Target, the flagellar FliJ protein from Rhizobium (possibly one domain of it): MSKFRKEFELIHKIRSIRADRAERNMAIAEGQRMQAVIAHNDATALKDKAKQRVRDIDSGRFAAHNSQISGKELKDGAMAAREAKARLQDAASDVIVKNEQREQATWNATVWKEIYKASQRKVIKTEAILEQLADEPATEKDARV
Starting binder, a 63-residue minibinder: DELTDEEIKQFFQMLKDKGFMDDDGNVTYNPDHPDPELYFEVAQDLQEINGEQIKKLKEKGEI

Computed backbone of the complex, before any changes:
Amino acid sequence: MSKFRKEFELIHKIRSIRADRAERNMAIAEGQRMQAVIAHNDATALKDKAKQRVRDIDSGRFAAHNSQISGKELKDGAMAAREAKARLQDAASDVIVKNEQREQATWNATVWKEIYKASQRKVIKTEAILEQLADEPATEKDARV
Amino acid sequence: DELTDEEIKQFFQMLKDKGFMDDDGNVTYNPDHPDPELYFEVAQDLQEINGEQIKKLKEKGEI
């Protein structure tokens, strides 16, 4: 019986080390997921600001079109509108990239969570076996009392 | 914590005693054992934890 107990203590140690490594990798993957969520939210906020900038320029050009302005002022306004629309397009593209990164990080965190759960179930099974093995030697001690 | 060289040797000796190793020292599936999945799975777990240490011990002839 001492031989079986020592064998399962070794198995328990192996499984515990693996579960501890899976837990660390799960924590890293969750941190990466949280960072990807924040990056996607920030990109979305920048897109919204760029979109509002386009609206503000369009509104100002409509008001200026009904007034006496120079040819230079008209050219400068058209250039500013083109630049704002280009920045909006770049921001919209960045949102798509950040969303893909968020989805990939979320998937990776899900995978590590399932690996950890499976590892922990194996540790629990080994602990149950060790608990059963711990019940056998008490008879000799009781005889001396 | 990490496994010592002696703990790894004890584990491989246990596998050998239970029929989970071939003559070349490779871990094999023993269908005649009452719970072959347990020992085969634990051997895979050890390889993932300590694969380089196992490789070094095999190169030295210690397992």

Every structure and outcome below is computed: each effect reflects how a structure prediction model scores the interface, and no experiment has confirmed any of it.

## Step 1: F11L + L46I

Q: The starting design is the current lead. Binder Phe11, in helix 1, becomes leucine, and binder Leu46, in helix 2, becomes isoleucine. All four side chains are hydrophobic. What happens to the modelled interface?

A: It deteriorates, and the lead stays as it was. Phe11 packs against target Leu10 and Ile14, while Leu11 keeps only Leu10. Ile46 largely loses the contact that Leu46 makes with target Ile14. Elsewhere, binder Tyr39 and Val42 each lose a hydrophobic contact, and Ile49 loses its backbone hydrogen bond to target Arg21. Thinner packing around Ile14 probably contributes, but the pair cannot show which substitution matters more.

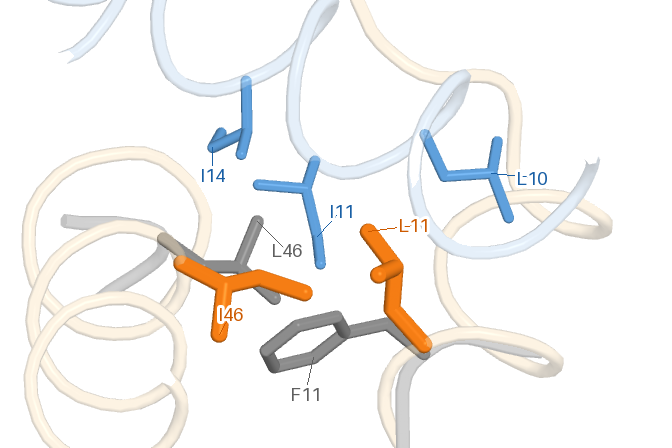
Close-up of F11L + L46I with target Leu10, Ile11 and Ile14; the old side chains are gray, the new ones orange and the target's residues blue. Only one of the repeated predictions is pictured each time, with dashes for its possible hydrogen bonds; only those that persist from model to model count as bonds in the text.

## Step 2: I49A

Q: Binder Ile49 sits in helix 2. Alanine keeps the position nonpolar but removes most of the side chain. Does the smaller residue serve as well?

A: The variant is predicted to bind more weakly, so Ile49 stays. Its side chain packs on target Ile14, Ile17, Arg18 and Arg21, and alanine loses all of that packing. The hydrogen bond to target Arg21 survives, because it comes from the binder's backbone. With a single substitution the inference is fairly direct: this position seems to need hydrophobic bulk.

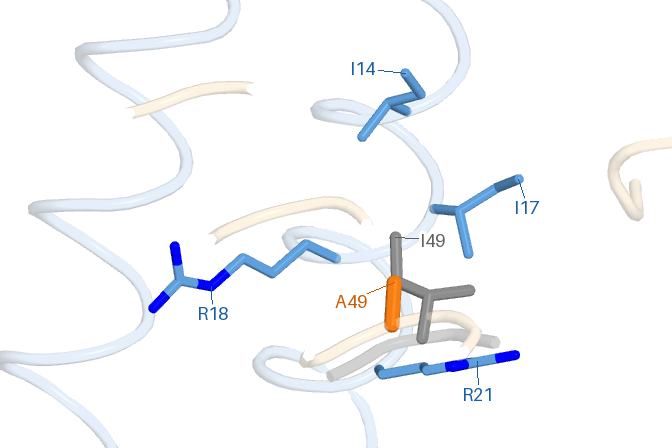
Close-up of I49A with target Ile14, Ile17, Arg18 and Arg21.

## Step 3: D17Q

Q: Binder Asp17 lies in helix 1. Glutamine stays polar but gives up the negative charge. Is the charge important here?

A: Apparently not: predicted binding is about the same, and the lead is kept. Asp17 only just reaches target Lys3, and Gln17 has no lasting contact with the target. A few contacts rearrange elsewhere, some gained and some lost, without a clear net effect. The likely reading is that this position lies at the margin of the interface.

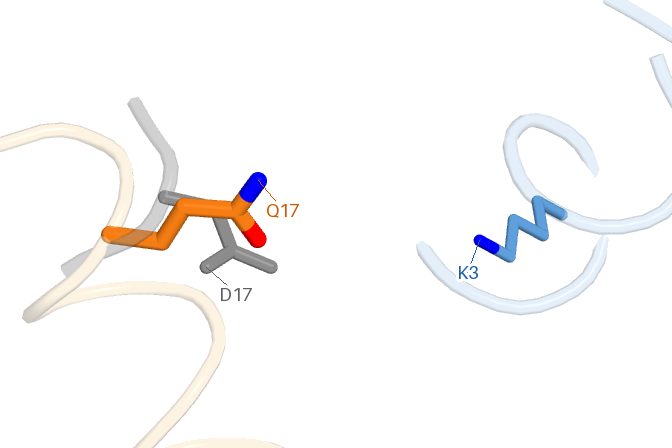
Close-up of D17Q with target Lys3.

## Step 4: D17K + L38W

Q: Position 17 changes again, this time from aspartate to lysine, which reverses its charge. Alongside it, binder Leu38 in helix 2 becomes tryptophan, a much larger aromatic residue. Where does the pair leave the design?

A: It ranks level with the current lead, which remains in place. Lys17 sits near target Lys3, a pairing of like charges. Leu38 packs only on target Phe8, whereas Trp38 also reaches Arg15, Lys125, Thr126 and Ile129. Meanwhile binder Leu3, Tyr39 and Val42 each lose a hydrophobic contact. Gains and losses may offset one another, but the pair does not reveal what either substitution does alone.

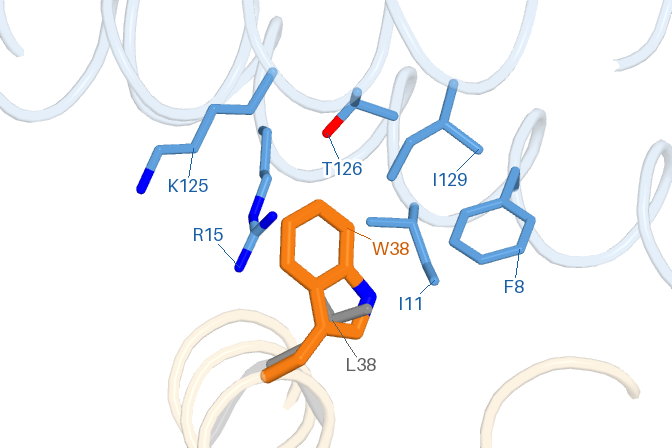
Close-up of L38W with target Phe8, Ile11, Arg15, Lys125, Thr126 and Ile129.

## Step 5: D45E + L46R

Q: Two neighbors in binder helix 2 change. Asp45 becomes glutamate, which keeps the charge on a longer side chain, and Leu46 becomes arginine, which swaps a hydrophobic residue for a positive one. Can the interface take both?

A: The pair is predicted to destabilize the complex severely, and the lead is unchanged. In the lead, Asp45 forms a salt bridge with target Arg18 and Leu46 packs on target Ile14. For the variant, the model finds no placement it trusts, so no new contacts can be read. A positive charge where leucine meets isoleucine is a plausible cause, though D45E is not ruled out.

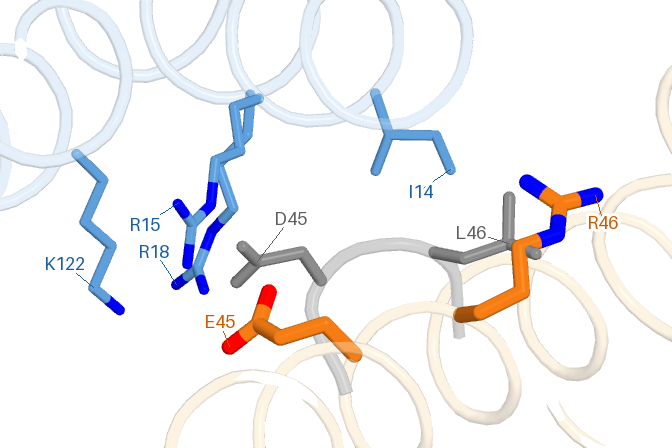
Close-up of D45E + L46R, laid onto the earlier design's pose, with target Ile14, Arg15, Arg18 and Lys122.

## Step 6: E48D

Q: Binder Glu48, also in helix 2, becomes aspartate. The negative charge stays and the side chain shortens. Does the length matter?

A: Hardly, by this prediction: the variant ranks about even with the lead, which stays. Both residues form a salt bridge with target Arg18, and Asp48 packs on that arginine as well. Retaining the negative charge probably explains the small effect.

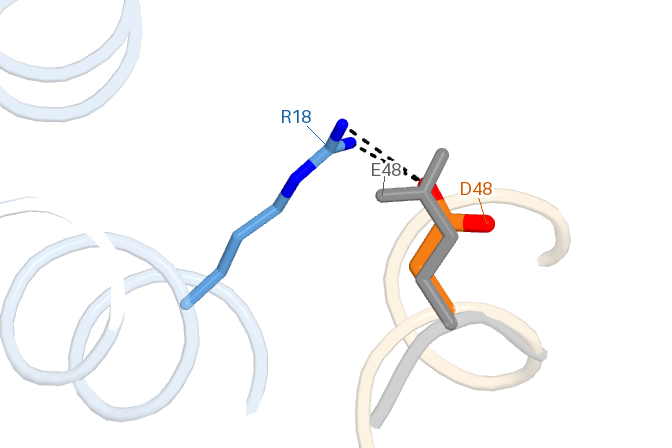
Close-up of E48D with target Arg18.

## Step 7: L3F + E41L

Q: Binder Leu3, in the loop before helix 1, becomes phenylalanine, and binder Glu41, in helix 2, becomes leucine. One substitution enlarges a hydrophobic residue; the other replaces a charge with one. What is the combined effect?

A: The pair is predicted to impair binding, and neither substitution is carried forward. Phe3 keeps all of Leu3's contacts, with target Lys13, Ile14 and Ile17. Glu41 has a salt bridge with target Arg15, whereas Leu41 does little more than graze Lys122. Binder Glu7, Val42 and Leu46 also lose packing. Losing the polar partner for Arg15 is a reasonable suspect, but the two changes were not separated.

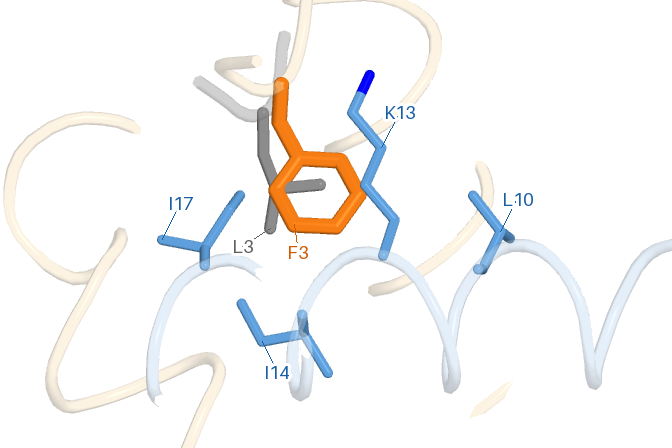
Close-up of L3F with target Leu10, Lys13, Ile14 and Ile17.

## Step 8: Y39W

Q: Binder Tyr39 in helix 2 becomes tryptophan, so one aromatic residue gives way to a larger one. Does the extra surface help?

A: Predicted binding barely moves, and Tyr39 remains. Tyrosine packs on target Ile11; tryptophan does too and adds target Glu7. Around it, binder Phe11 gains Ile11, while binder Ile49 loses its backbone hydrogen bond to target Arg21. The contacts give no clear reason for the extra reach bringing no benefit.

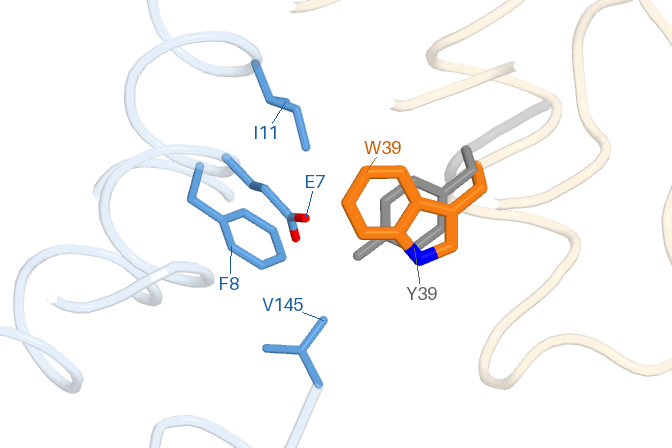
Close-up of Y39W with target Glu7, Phe8, Ile11 and Val145.

## Step 9: F11L + E41N

Q: F11L returns, now with a different companion. Binder Glu41 becomes asparagine, which is polar but uncharged. How does this pair compare with the current lead?

A: It ranks higher and becomes the new lead, so Leu11 and Asn41 are both carried forward. Here Leu11 keeps packing on target Leu10 and Ile14, just as Phe11 did. Asn41 trades the salt bridge with target Arg15 for a hydrogen bond and also packs on Lys122. Keeping a polar link to Arg15 may help, but the gain belongs to the pair, since neither substitution was tested alone.

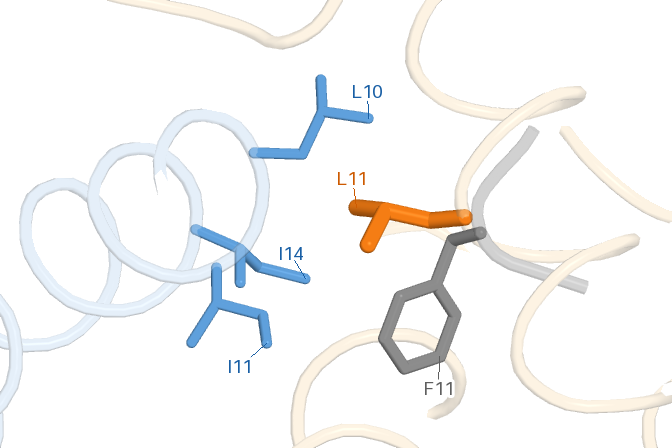
Close-up of F11L with target Leu10, Ile11 and Ile14.

## Step 10: D45Y

Q: Binder Asp45 in helix 2 becomes tyrosine. A small, negatively charged side chain gives way to a large aromatic one. Is that a good trade beside target Arg18?

A: The prediction says yes: the variant is expected to bind more tightly, and Tyr45 joins Leu11 and Asn41 in the lead. Asp45 packs on target Ile14 and forms a salt bridge with Arg18. Tyr45 gives up that salt bridge but packs on Ile14, Arg15 and Arg18 together, and binder Glu48 now packs on Arg18 too. The broader aromatic surface probably more than repays the lost charge pair.

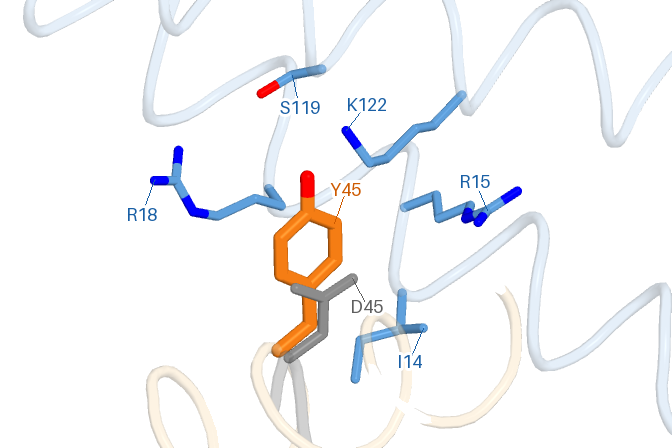
Close-up of D45Y with target Ile14, Arg15, Arg18, Ser119 and Lys122.

## Step 11: L11K + E48D

Q: Binder Leu11 in helix 1 becomes lysine, and E48D is tried again in helix 2. How does the new lead respond?

A: The modelled interface deteriorates sharply, and the lead keeps Leu11 and Glu48. Leu11 packs on target Leu10 and Ile14; Glu48 packs on target Arg18 and pairs with its charge. The variant gets no reliable pose, so its contacts are unknown. E48D alone made little difference in the earlier lead, which points suspicion at a charged lysine facing hydrophobic residues, without proving it.

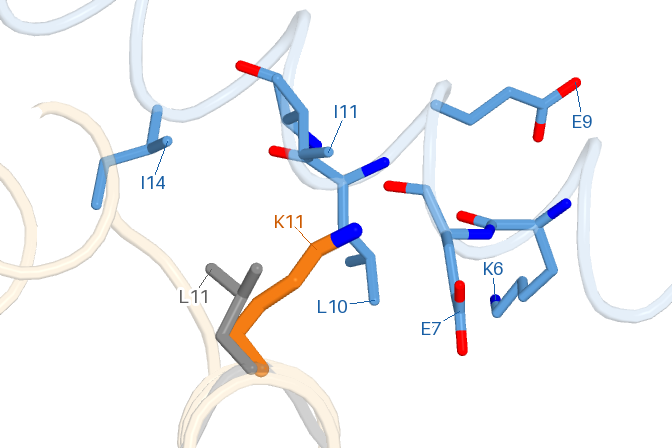
Close-up of L11K, laid onto the earlier design's pose, with target Lys6, Glu7, Glu9, Leu10, Ile11 and Ile14.

## Step 12: D1S

Q: Binder Asp1, at the very start of the chain, becomes serine, which is smaller and uncharged. Does the first residue matter?

A: Little changes in the prediction, and Asp1 stays. Before and after, the residue makes only marginal contact with target Ile17. With so little touching the target, a flat result is unsurprising.

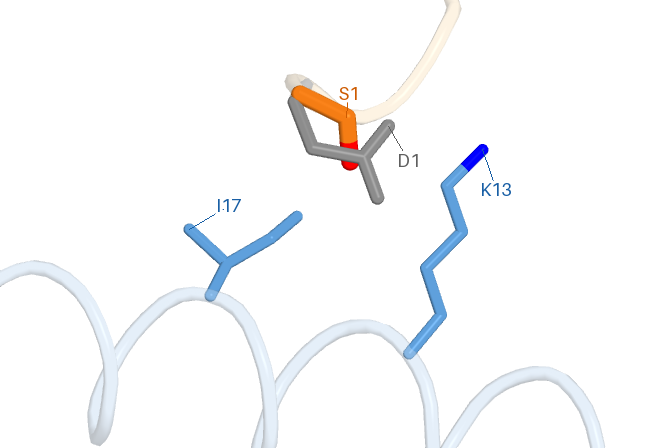
Close-up of D1S with target Lys13 and Ile17.

## Step 13: I49L

Q: Position 49 in binder helix 2 comes up again, with leucine replacing isoleucine. The two are hydrophobic and alike in size. Are they interchangeable?

A: Nearly so: the variant ranks on a par with the lead, which keeps Ile49. Leucine still packs on target Arg18 and Arg21 but loses Ile17, while binder Tyr39 gains packing on target Ile11. Similar hydrophobic bulk probably accounts for the tie, in contrast to the alanine tried earlier.

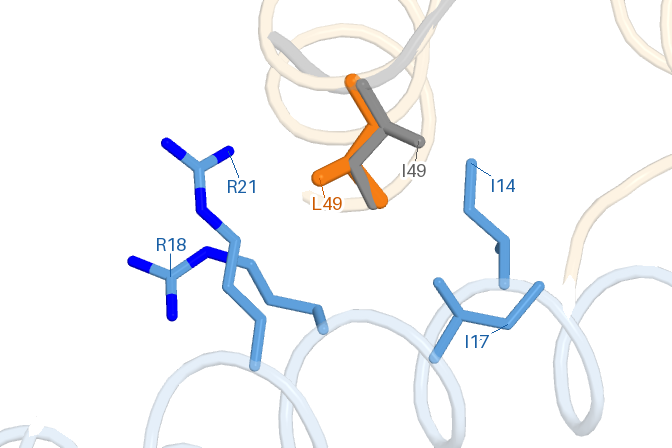
Close-up of I49L with target Ile14, Ile17, Arg18 and Arg21.

## Step 14: E7W + Y39V

Q: Binder Glu7 in helix 1 becomes tryptophan, exchanging a charge for a large aromatic ring. Binder Tyr39 in helix 2 becomes valine, which is much smaller. What does the pair do?

A: It is predicted to bind far more weakly, so the lead stands. Glu7 packs on target Leu10 and Lys13 and forms a salt bridge with Lys13; Tyr39 has only slight contact with target Phe8, Ile11 and Phe4. The model offers no dependable pose for the variant. Losing the charge partner for Lys13 is the likelier cost, though the substitutions remain entangled.

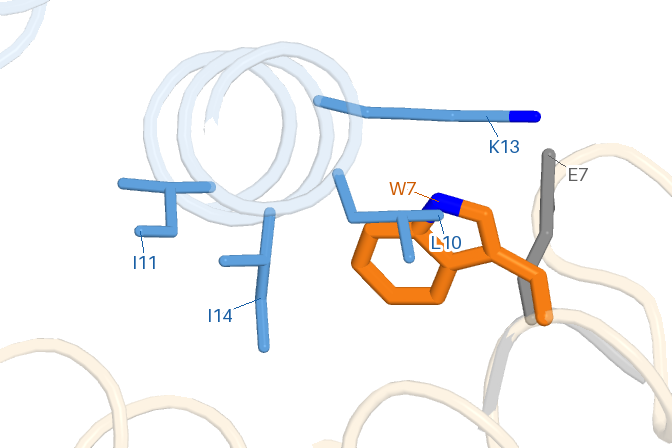
Close-up of E7W, laid onto the earlier design's pose, with target Leu10, Ile11, Lys13 and Ile14.

## Step 15: Q10I + Y45D

Q: Binder Gln10 in helix 1 becomes isoleucine, and Tyr45 in helix 2 goes back to aspartate. Does the design hold its position?

A: It ranks lower, and the lead retains Gln10 and Tyr45. Ile10 packs on target Leu10, as Gln10 does. Asp45 regains the salt bridge with target Arg18 but gives up packing on Arg15 and Arg18. Binder Asn41 also loses its contacts with Arg15 and Lys122, and binder Lys18 loses its salt bridge with target Glu7. This agrees with the earlier gain from Tyr45, although Q10I may share the blame.

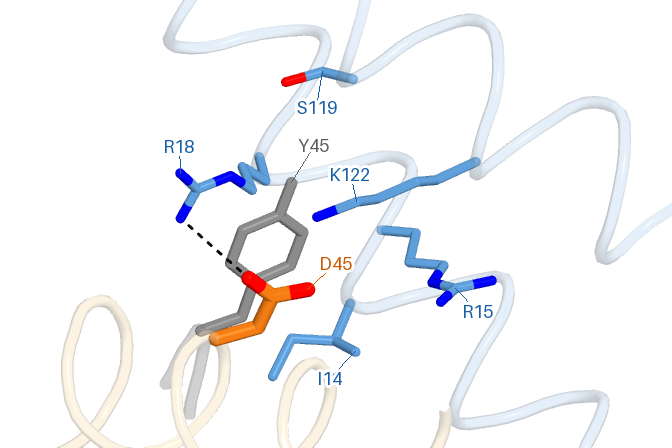
Close-up of Y45D with target Ile14, Arg15, Arg18, Ser119 and Lys122.

## Step 16: D1L + L11K

Q: Binder Asp1 becomes leucine, and L11K appears once more with this new partner. What is the result?

A: The pair is predicted to impair binding severely, and the lead is unchanged. Asp1 has only a faint contact with target Ile17, while Leu11 packs on target Leu10 and Ile14. Again no pose is reliable enough to read. Lysine at position 11 is common to two large losses, which fits a poor match between its charge and that hydrophobic patch, but it was never tested alone.

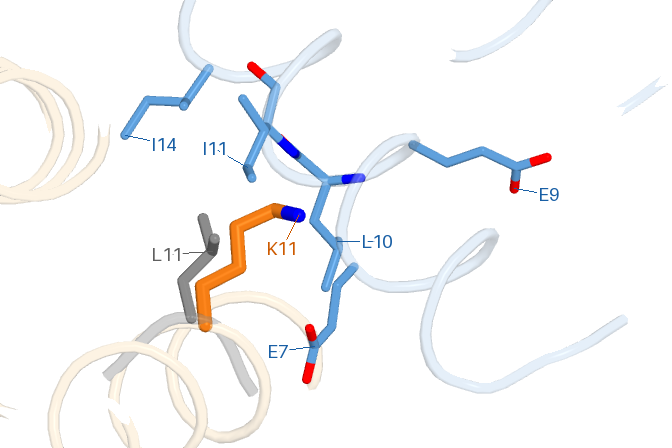
Close-up of L11K, laid onto the earlier design's pose, with target Glu7, Glu9, Leu10, Ile11 and Ile14.

## The overall best

The best design carries F11L + E41N + D45Y and is predicted to bind much more tightly than the start: DELTDEEIKQLFQMLKDKGFMDDDGNVTYNPDHPDPELYFNVAQYLQEINGEQIKKLKEKGEI

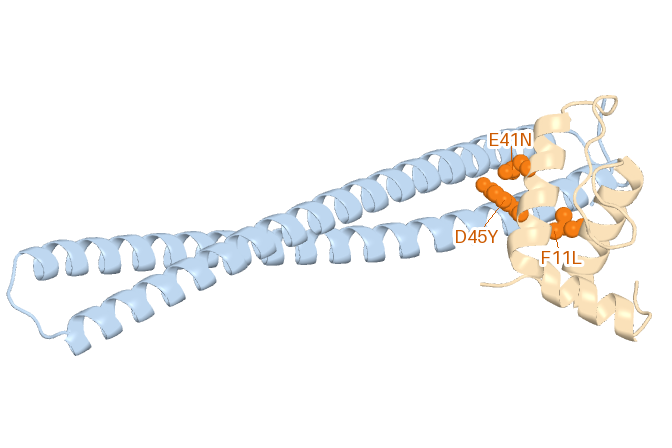
The whole final complex, with the target pale blue, the binder pale orange and the side chains that differ from the start as orange spheres.

## What this target wants from a binder

The predictions favor a hydrophobic core against target Leu10, Ile11, Ile14 and Ile17, bordered by partners for the target's positive residues. In the binder, positions 3, 11, 46 and 49 supply much of that core. Position 49 wants bulk: isoleucine and leucine rank alike, while alanine falls behind. Leucine serves well at position 11 in the best design. Lysine there, and arginine at 46, appear only in pairs that fare far worse, so charge at either place is best avoided, with that caveat.

Around the core, the predictions favor an acid at position 48 for target Arg18, with glutamate and aspartate about equal when compared directly. Glutamate at position 7 pairs with target Lys13, and the one pair that removes it does badly. Position 41 seems to suit a polar side chain that can engage target Arg15. At position 45, tyrosine's broad packing over Arg15 and Arg18 is favored over aspartate's salt bridge.

Edge positions offer less. Single substitutions at 1 and 17 barely register, and a larger aromatic at 39 adds nothing clear. The predictions favor protecting the core and its charge partners before adding contacts at the rim.